# A nanobody interface on an archaeal SUMO-like protein

The target is a Rad60/SUMO-like domain-containing protein from Archaea, and the sequence used here may be a single domain of it. The site spans a helix and the neighboring strands, where hydrophobic side chains lie among charged ones.

Target sequence: MMIQVEDSRTGKLIKLDVKEHHKIERIVDIILKHMGLLQENRSYTLVLDGKELNPQLTIEDCIHKMGLKENDKLTLWARVVGGAW

The binder is a 122-residue nanobody (VHH).

Starting sequence: DVQLVESGGGLVQPGGSLRLSCAASGRTSILDVMGWFRQAPGKEREFIGAIVLVDGIKYYALSEKGRFTISRDNSKNTLYLQMNSLRPEDTAVYYCAAFLTEVFREEDVDYWGQGTLVTVSS

Here is the predicted structure of the unmutated complex.
């Protein structure tokens, strides 16, 4: 199943081909490794149509419970932890 | 002790299709990720896409716009790149790459193939 992921901070868009048994947390981990983002004290989530996807859900769960479809665009959201500006 | 050999390059007309192969040999069981890069004349090498070997997640650079598909045949230790709707700007040397970790960046490549030339002539 093809999905697109947009980084909310940069607007960079990437494509993944994922399977129904893949968990959201695994997909996020792969994205962060590619982007070199694992070294910061931040949490990241995927958002579909304004709804945050629970990291423990599988793609199958998202299809049946959240309405995820082929070629849907998700947004990678990040929160900055700490007081740096 | 891992060797990658690309094949399937050649001359193709615009709008045509081509399927590249990358045969992996040696201690292939140590690999975590395999992928494809390309380098057009006068440009930096660019990432096309990769597959995580343990679970089959595929990751593509946005620039491909769905024209390229990565697949593999585990029984033959072979990675494929199916390229459709080829354009003159797809002219490049195409490289197979393999990684010992789950990182897809060029600076983290552990094994490179020698490359196969694809020419799209208008």
């Amino acid at each position: 199943m093809m999905i697109q992921v947009e980084d909310s901070r940069t607007g960079k868009l990437i494509k993944l081909d994922v399977k129904e048994h893949h968990k959201i947390e695994r997909i996020v981990d792969i994205i962060l490794k590619h982007m070199g983002l694992l070294q910061e004290n931040r949490s990241y989530t995927l958002v579909l149509d304004g709804k945050e996807l629970n990291p423990q859900l599988t793609i199958e769960d998202c299809i049946h419970k959240m309405g995820l479809k082929e070629n849907d665009k998700l947004t990678l959201w990040a929160r900055v932890v700490g007081g740096a500006w | 002790d891992v060797q990658l050999v690309e094949s399937g390059g050649g001359l193709v007309q615009p709008g045509g299709s081509l399927r590249l192969s990358c045969a992996a040999s040696g201690r292939t069981s140590i690999l975590d990720v395999m992928g494809w890069f390309r380098q057009a004349p006068g440009k930096e090498r660019e990432f096309i896409g990769a597959i995580v070997l343990v679970d089959g997640i595929k990751y593509y650079a946005l620039s491909e716009k769905g024209r390229f598909t990565i697949s593999r045949d585990n029984s033959k230790n072979t990675l494929y790149l199916q390229m459709n709707s080829l354009r003159p700007e797809d002219t490049a040397v195409y490289y197979c790459a393999a990684f010992l970790t789950e990182v897809f960046r060029e600076e983290d490549v552990d094994y490179w193939g020698q490359g196969t030339l694809v020419t799209v002539s208008s």

All structures and binding effects described here are computed, and none has been checked by experiment. Residues are numbered sequentially along each chain, without an antibody numbering scheme. Each round mutates the current lead, the best nanobody so far, and is compared with it.

## CDR2 and CDR3 against the helix

Round 1 changes valine 52 to phenylalanine in CDR2, and predicted binding is greatly improved. The valine only grazes the target's Arg26 and Ile30, whereas the ring packs against Ile30. The binder's Tyr59 also gains contact with target Ile30 and Ile31, and its Phe104 with target Lys33. The larger side chain probably fills a gap and helps both loops settle on the helix. This variant becomes the current lead.

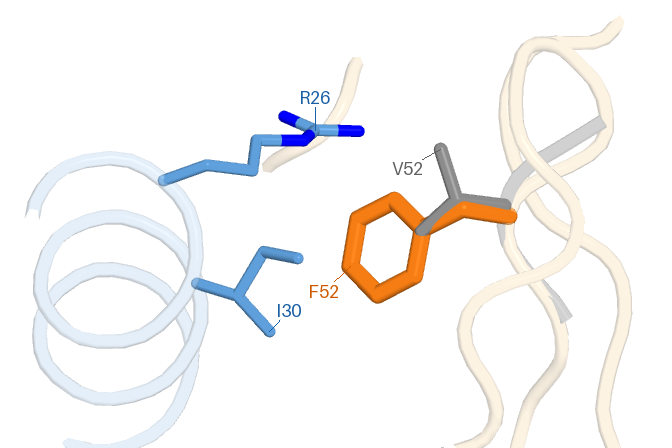
Valine 52 to phenylalanine near target Arg26 and Ile30, with the old side chain gray, the new one orange and target residues blue. The close-ups each come from a single predicted structure, whose polar contacts are dashed; the text counts only contacts that most of the models share.

Round 2, phenylalanine 104 to tyrosine in CDR3, ranks worse. The ring still lies against target Ile30, Lys33 and His34, and adds a hydrogen bond to the Ile30 backbone. However, the binder's Tyr59 loses its packing with target Ile30, and its Tyr60 with target Lys15. Accommodating the hydroxyl may cost more than the new bond returns.

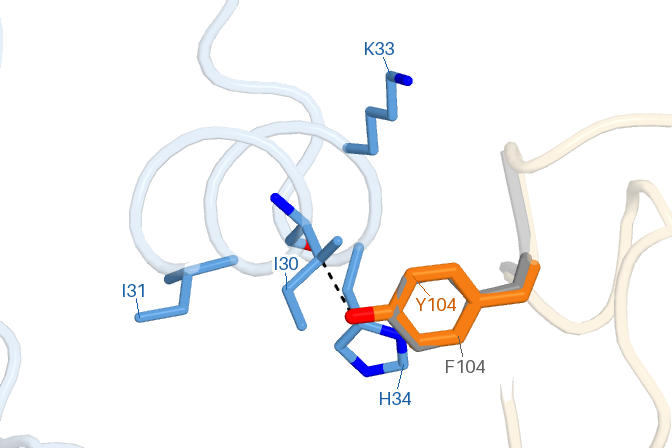
Phenylalanine 104 to tyrosine, with target Ile30, Ile31, Lys33 and His34.

Round 3 takes phenylalanine 52 to tyrosine and is computed to be unfavorable. The ring keeps its contact with target Ile30, and binder Glu64 gains a backbone hydrogen bond with target Lys15. Yet binder Phe47 parts from target His34, and binder Tyr59 from Ile30 and Ile31. Here too, an added hydroxyl seems to disturb nearby packing.

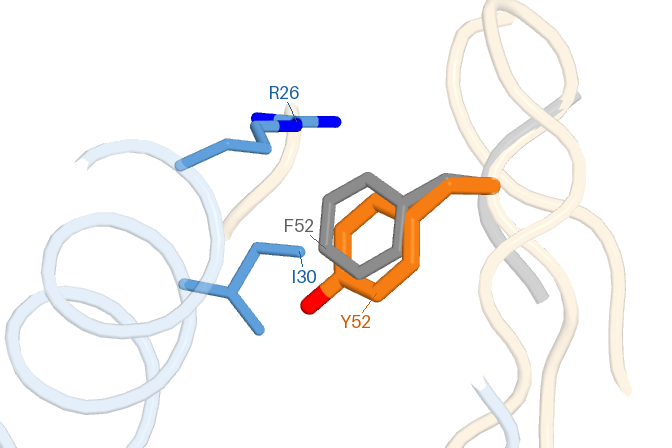
Phenylalanine 52 to tyrosine, with target Arg26 and Ile30.

## Between strand and helix

Round 4 pairs isoleucine 57 to arginine with tyrosine 59 to leucine, and predicted binding is sharply reduced. In the current lead, these CDR2 residues cover much of the site: Ile57 meets target His22 and Ile30, while Tyr59 spans target Ile14, Leu16, Ile30, Ile31 and His34. The variant cannot be placed reliably on the target, and the effects of its two mutations cannot be separated.

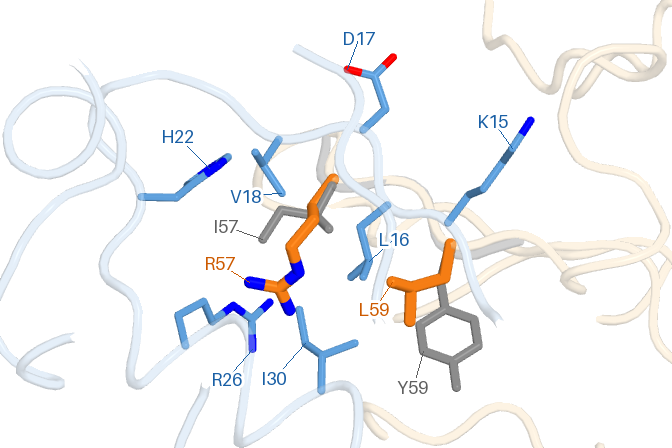
Isoleucine 57 to arginine and tyrosine 59 to leucine, overlaid on the current lead's pose, with target Leu16, His22, Arg26 and Ile30.

Round 5 changes tyrosine 59 to arginine, leaving predicted binding essentially unchanged. Arginine keeps only the packing with target Leu16, but hydrogen-bonds to His34. Elsewhere, binder Ile57 reaches target Val18, and binder Leu62 and Glu64 gain backbone hydrogen bonds with target Lys15. These gains may offset the losses, which include the salt bridge from binder Lys58 to target Asp17. The current lead keeps its tyrosine.

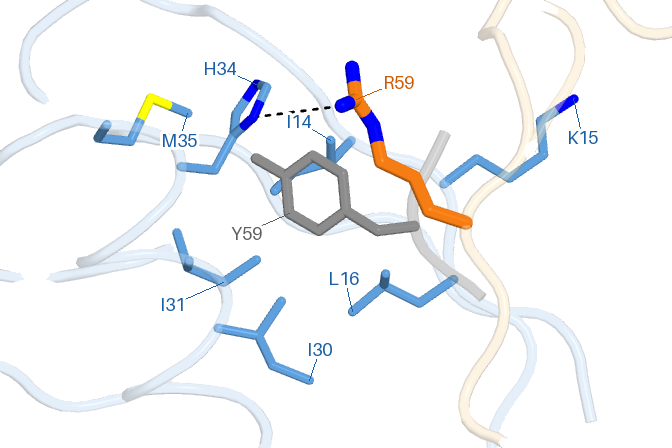
Tyrosine 59 to arginine, with target Ile14, Leu16, Ile30, Ile31 and His34.

Round 6 combines tyrosine 59 to histidine with arginine 105 to tyrosine, giving a far poorer predicted binder. Beforehand, Tyr59 bridges strand and helix, and Arg105 in CDR3 rests against target His34 and Gly36. Afterward, there is no dependable model of the complex. Histidine may cover the hydrophobic patch less well, but either mutation could be responsible.

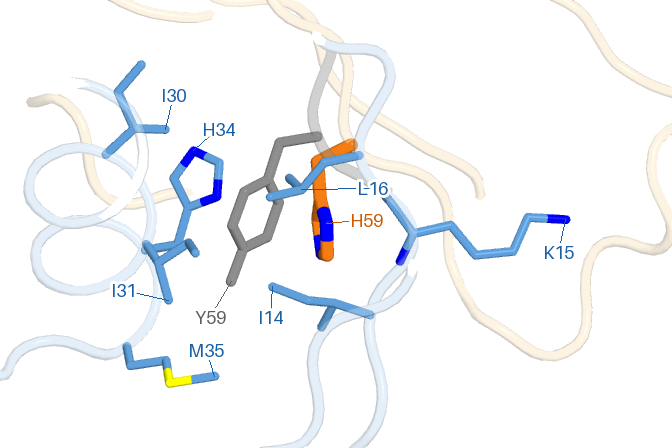
Tyrosine 59 to histidine, with target Ile14, Leu16, Ile30, Ile31 and His34.

Round 7, phenylalanine 52 to asparagine together with tyrosine 59 to tryptophan, ranks far worse. Both original rings touch target Ile30, while the variant's placement is too uncertain to assign contacts. A small polar residue at 52 could give up hydrophobic packing, and a bulkier ring at 59 could crowd the site, though neither idea is tested alone.

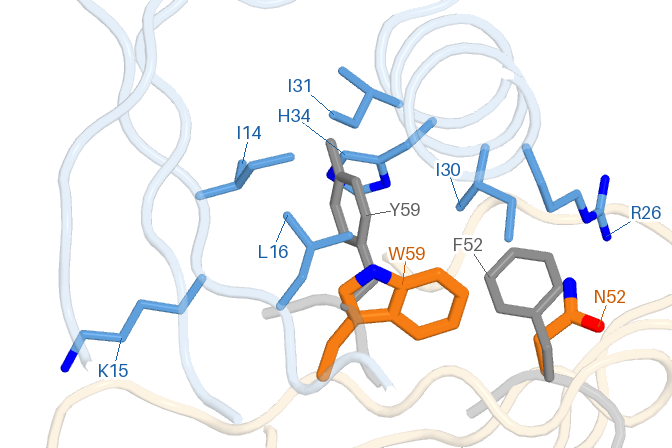
Phenylalanine 52 to asparagine and tyrosine 59 to tryptophan, with target Leu16, Arg26, Ile30 and His34.

## Along the helix and its flanking loops

Round 8 turns phenylalanine 104 to leucine, and the variant is predicted to bind worse. Where the ring covers target Ile30, Lys33 and His34, leucine merely brushes His34. Binder Tyr59 gains a hydrogen bond to target His34 but loses Ile30 and Ile31, and binder Phe47 loses His34. Together with round 2, this suggests that position 104 suits a broad ring without a polar tip.

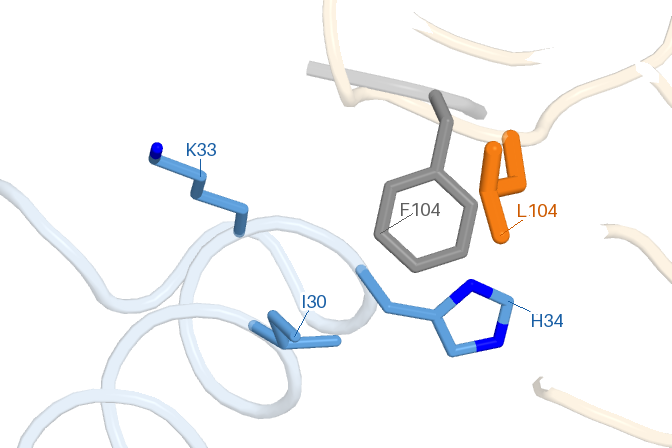
Phenylalanine 104 to leucine, with target Ile30, Lys33 and His34.

Round 9 changes aspartate 55 to glutamine and lysine 58 to asparagine, a pair computed to be strongly unfavorable. In the current lead's CDR2, Asp55 forms a salt bridge with target Arg26 and a backbone hydrogen bond with His22, while Lys58 pairs with target Asp17. Neutral amides can form neither salt bridge, which may explain why no convincing bound arrangement emerges.

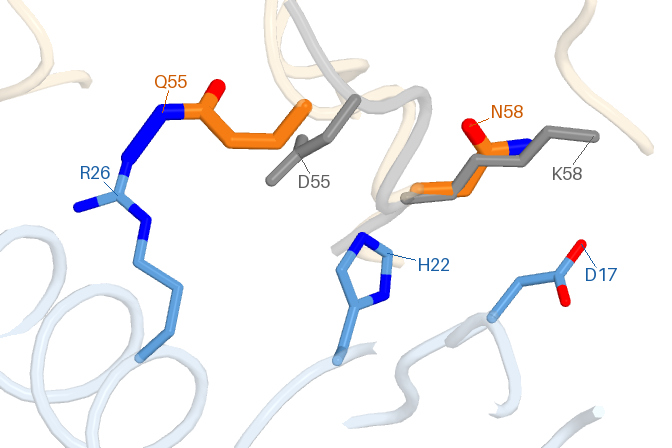
Aspartate 55 to glutamine and lysine 58 to asparagine, with target Asp17, His22 and Arg26.

Round 10 mutates isoleucine 57 to serine, and predicted binding is greatly reduced. Isoleucine lies against target His22 and Ile30, whereas the serine variant has no well-defined position on the target. Because this mutation comes alone, it points to a need for hydrophobic bulk at 57, which a short polar side chain cannot supply.

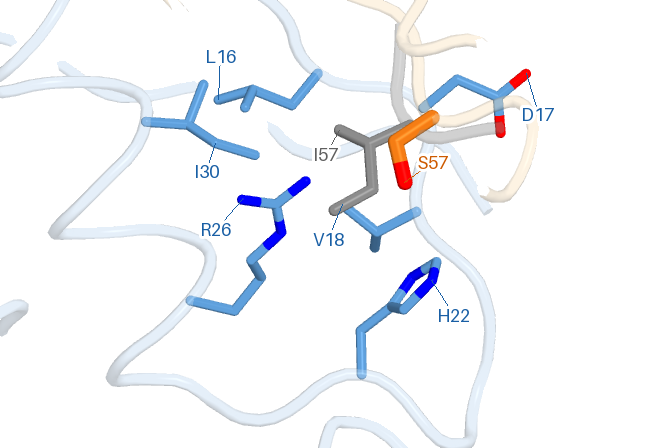
Isoleucine 57 to serine, overlaid on the current lead's pose, with target Val18, His22, Arg26 and Ile30.

Round 11, arginine 105 to leucine, ranks about the same. Leucine maintains contact with target His34 but not Gly36, and binder Phe104 loses its contact with target Lys33. The positive charge at 105 therefore appears to contribute little. The current lead is still the variant from round 1.

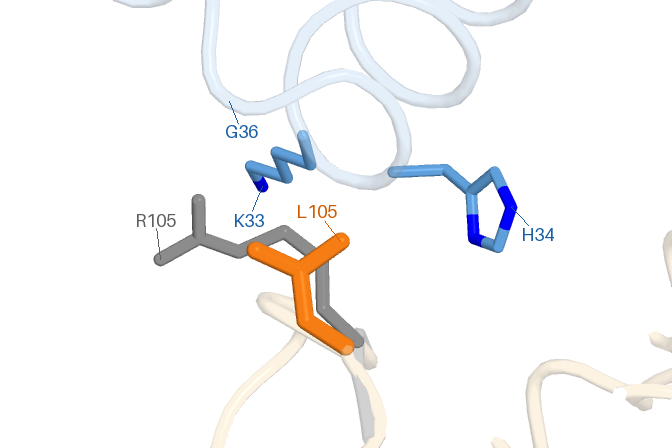
Arginine 105 to leucine, with target Lys33, His34 and Gly36.

## The strand edge and the CDR3 loop

Round 12 joins lysine 58 to asparagine with valine 103 to tyrosine, and the variant is predicted to bind better. Asn58 loses the salt bridge to target Asp17 but preserves the packing and the backbone-to-backbone hydrogen bond. In CDR3, Val103 hardly reaches target Lys33, while Tyr103 lies against both Lys33 and Leu38. That added surface plausibly outweighs the lost charge pair, although this round alone cannot apportion the effect. Both mutations enter the current lead.

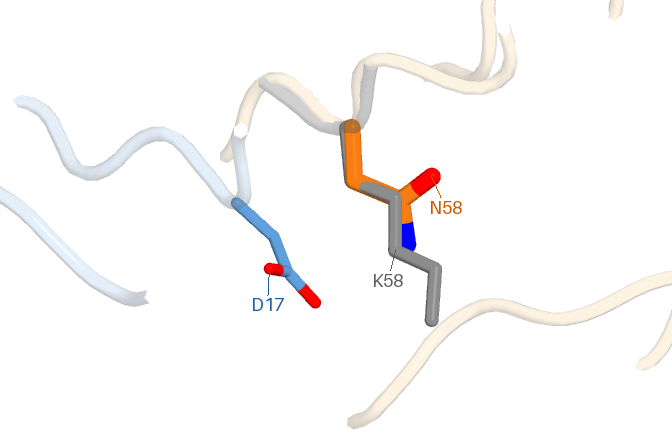
Lysine 58 to asparagine, with target Asp17.

Round 13 changes tyrosine 59 to phenylalanine and yields a poorer predicted binder. Both rings touch the same target residues, so packing does not explain the result. Tyrosine hydrogen-bonds to target His34 in some models, as arginine does in round 5, so a polar group may help here. That bond is not seen in the current lead, however, which leaves the explanation tentative.

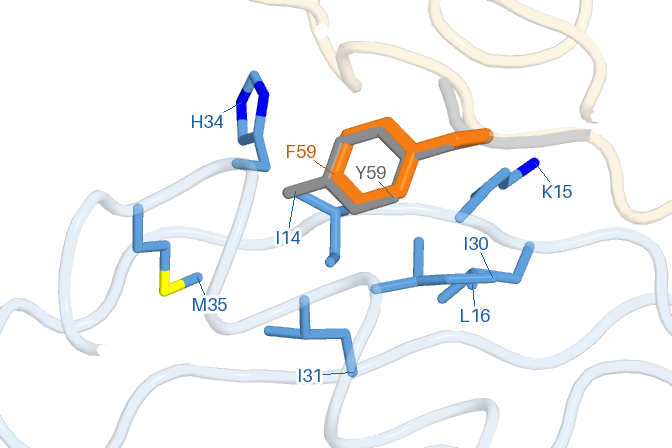
Tyrosine 59 to phenylalanine, with target Ile14, Leu16, Ile30, Ile31 and His34.

Round 14 takes asparagine 58 to lysine, and predicted binding is improved. The salt bridge with target Asp17 returns alongside the backbone hydrogen bond, and binder Ile57 gains contact with target Arg26. Since lysine outranks asparagine here, the gain in round 12 is best attributed to Tyr103. The current lead now carries Phe52, Lys58 and Tyr103.

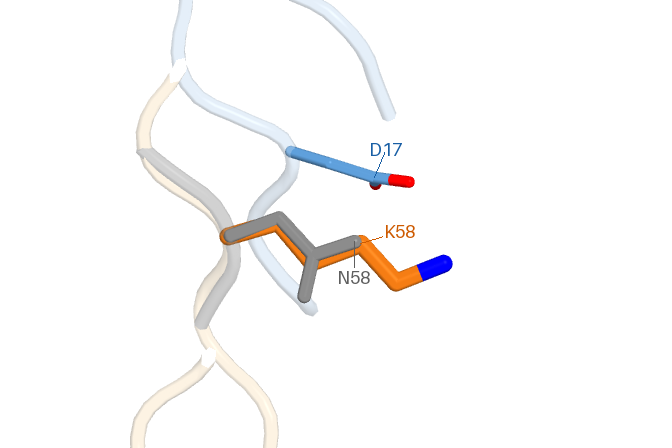
Asparagine 58 to lysine, with target Asp17.

Round 15, tyrosine 103 to alanine, is computed to be highly unfavorable. The ring's contacts with target Lys33 and Leu38 disappear, and alanine makes no lasting contact in their place. Alanine, valine and tyrosine together suggest that this position needs enough reach to cover the leucine and the hydrocarbon stretch of the lysine.

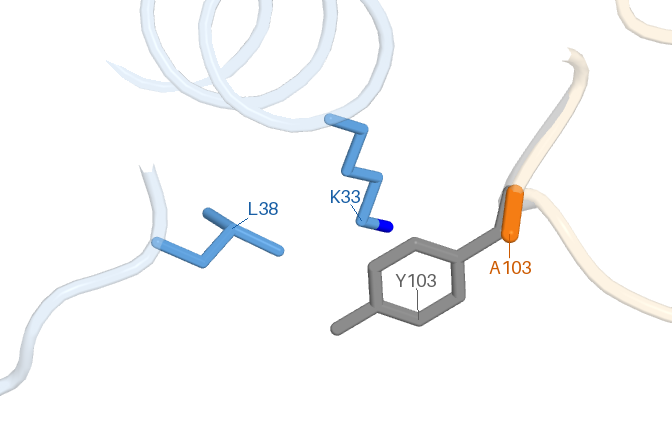
Tyrosine 103 to alanine, with target Lys33 and Leu38.

## CDR1

Round 16 changes aspartate 32 to alanine in CDR1, with predicted binding about unchanged. Neither side chain makes persistent contact with the target, which probably explains the indifference. The current lead retains Asp32.

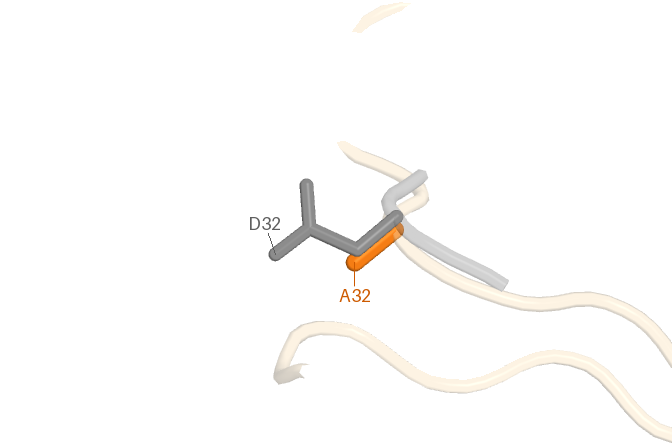
Aspartate 32 to alanine, with no target residue near enough to be drawn.

## The whole interface

The best design overall comes from round 14. It ranks far better than the start, and its interface is modeled with confidence. It differs from the start by two mutations, valine 52 to phenylalanine and valine 103 to tyrosine.

Final sequence: DVQLVESGGGLVQPGGSLRLSCAASGRTSILDVMGWFRQAPGKEREFIGAIFLVDGIKYYALSEKGRFTISRDNSKNTLYLQMNSLRPEDTAVYYCAAFLTEYFREEDVDYWGQGTLVTVSS

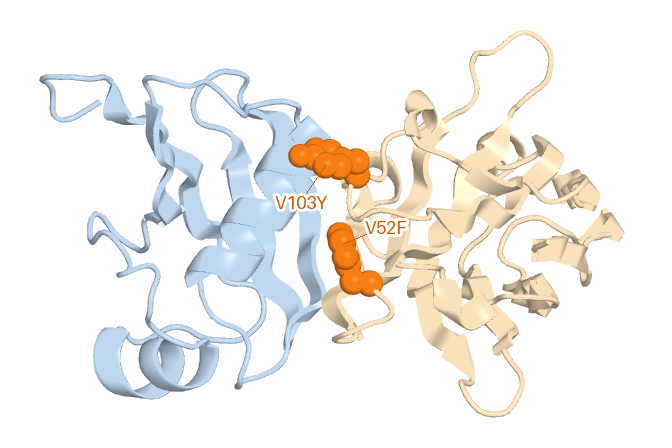
The final complex, with the target pale blue, the binder pale orange and its changed side chains, Phe52 and Tyr103, as orange spheres.

The predictions favor a binder that covers the target's helix with large hydrophobic side chains: phenylalanine at 52 and 104 and isoleucine at 57 around target Ile30, and tyrosine at 103 reaching target Lys33 and Leu38. At binder position 59, tyrosine links helix and strand, with arginine ranking about equally and phenylalanine lower.

Around this core, they favor lysine at 58 opposite target Asp17. The best model also has backbone hydrogen bonds from binder Lys58 and Tyr60 to the target's strand, and salt bridges from binder Asp55 and Glu102 to its helix, though no round isolates their value. Binder positions 32 and 105 tolerate alanine and leucine, respectively. The changes to avoid, according to the predictions, are shrinking the side chains at 57, 103 or 104, adding a hydroxyl to the rings at 52 or 104, and removing the charge at 58.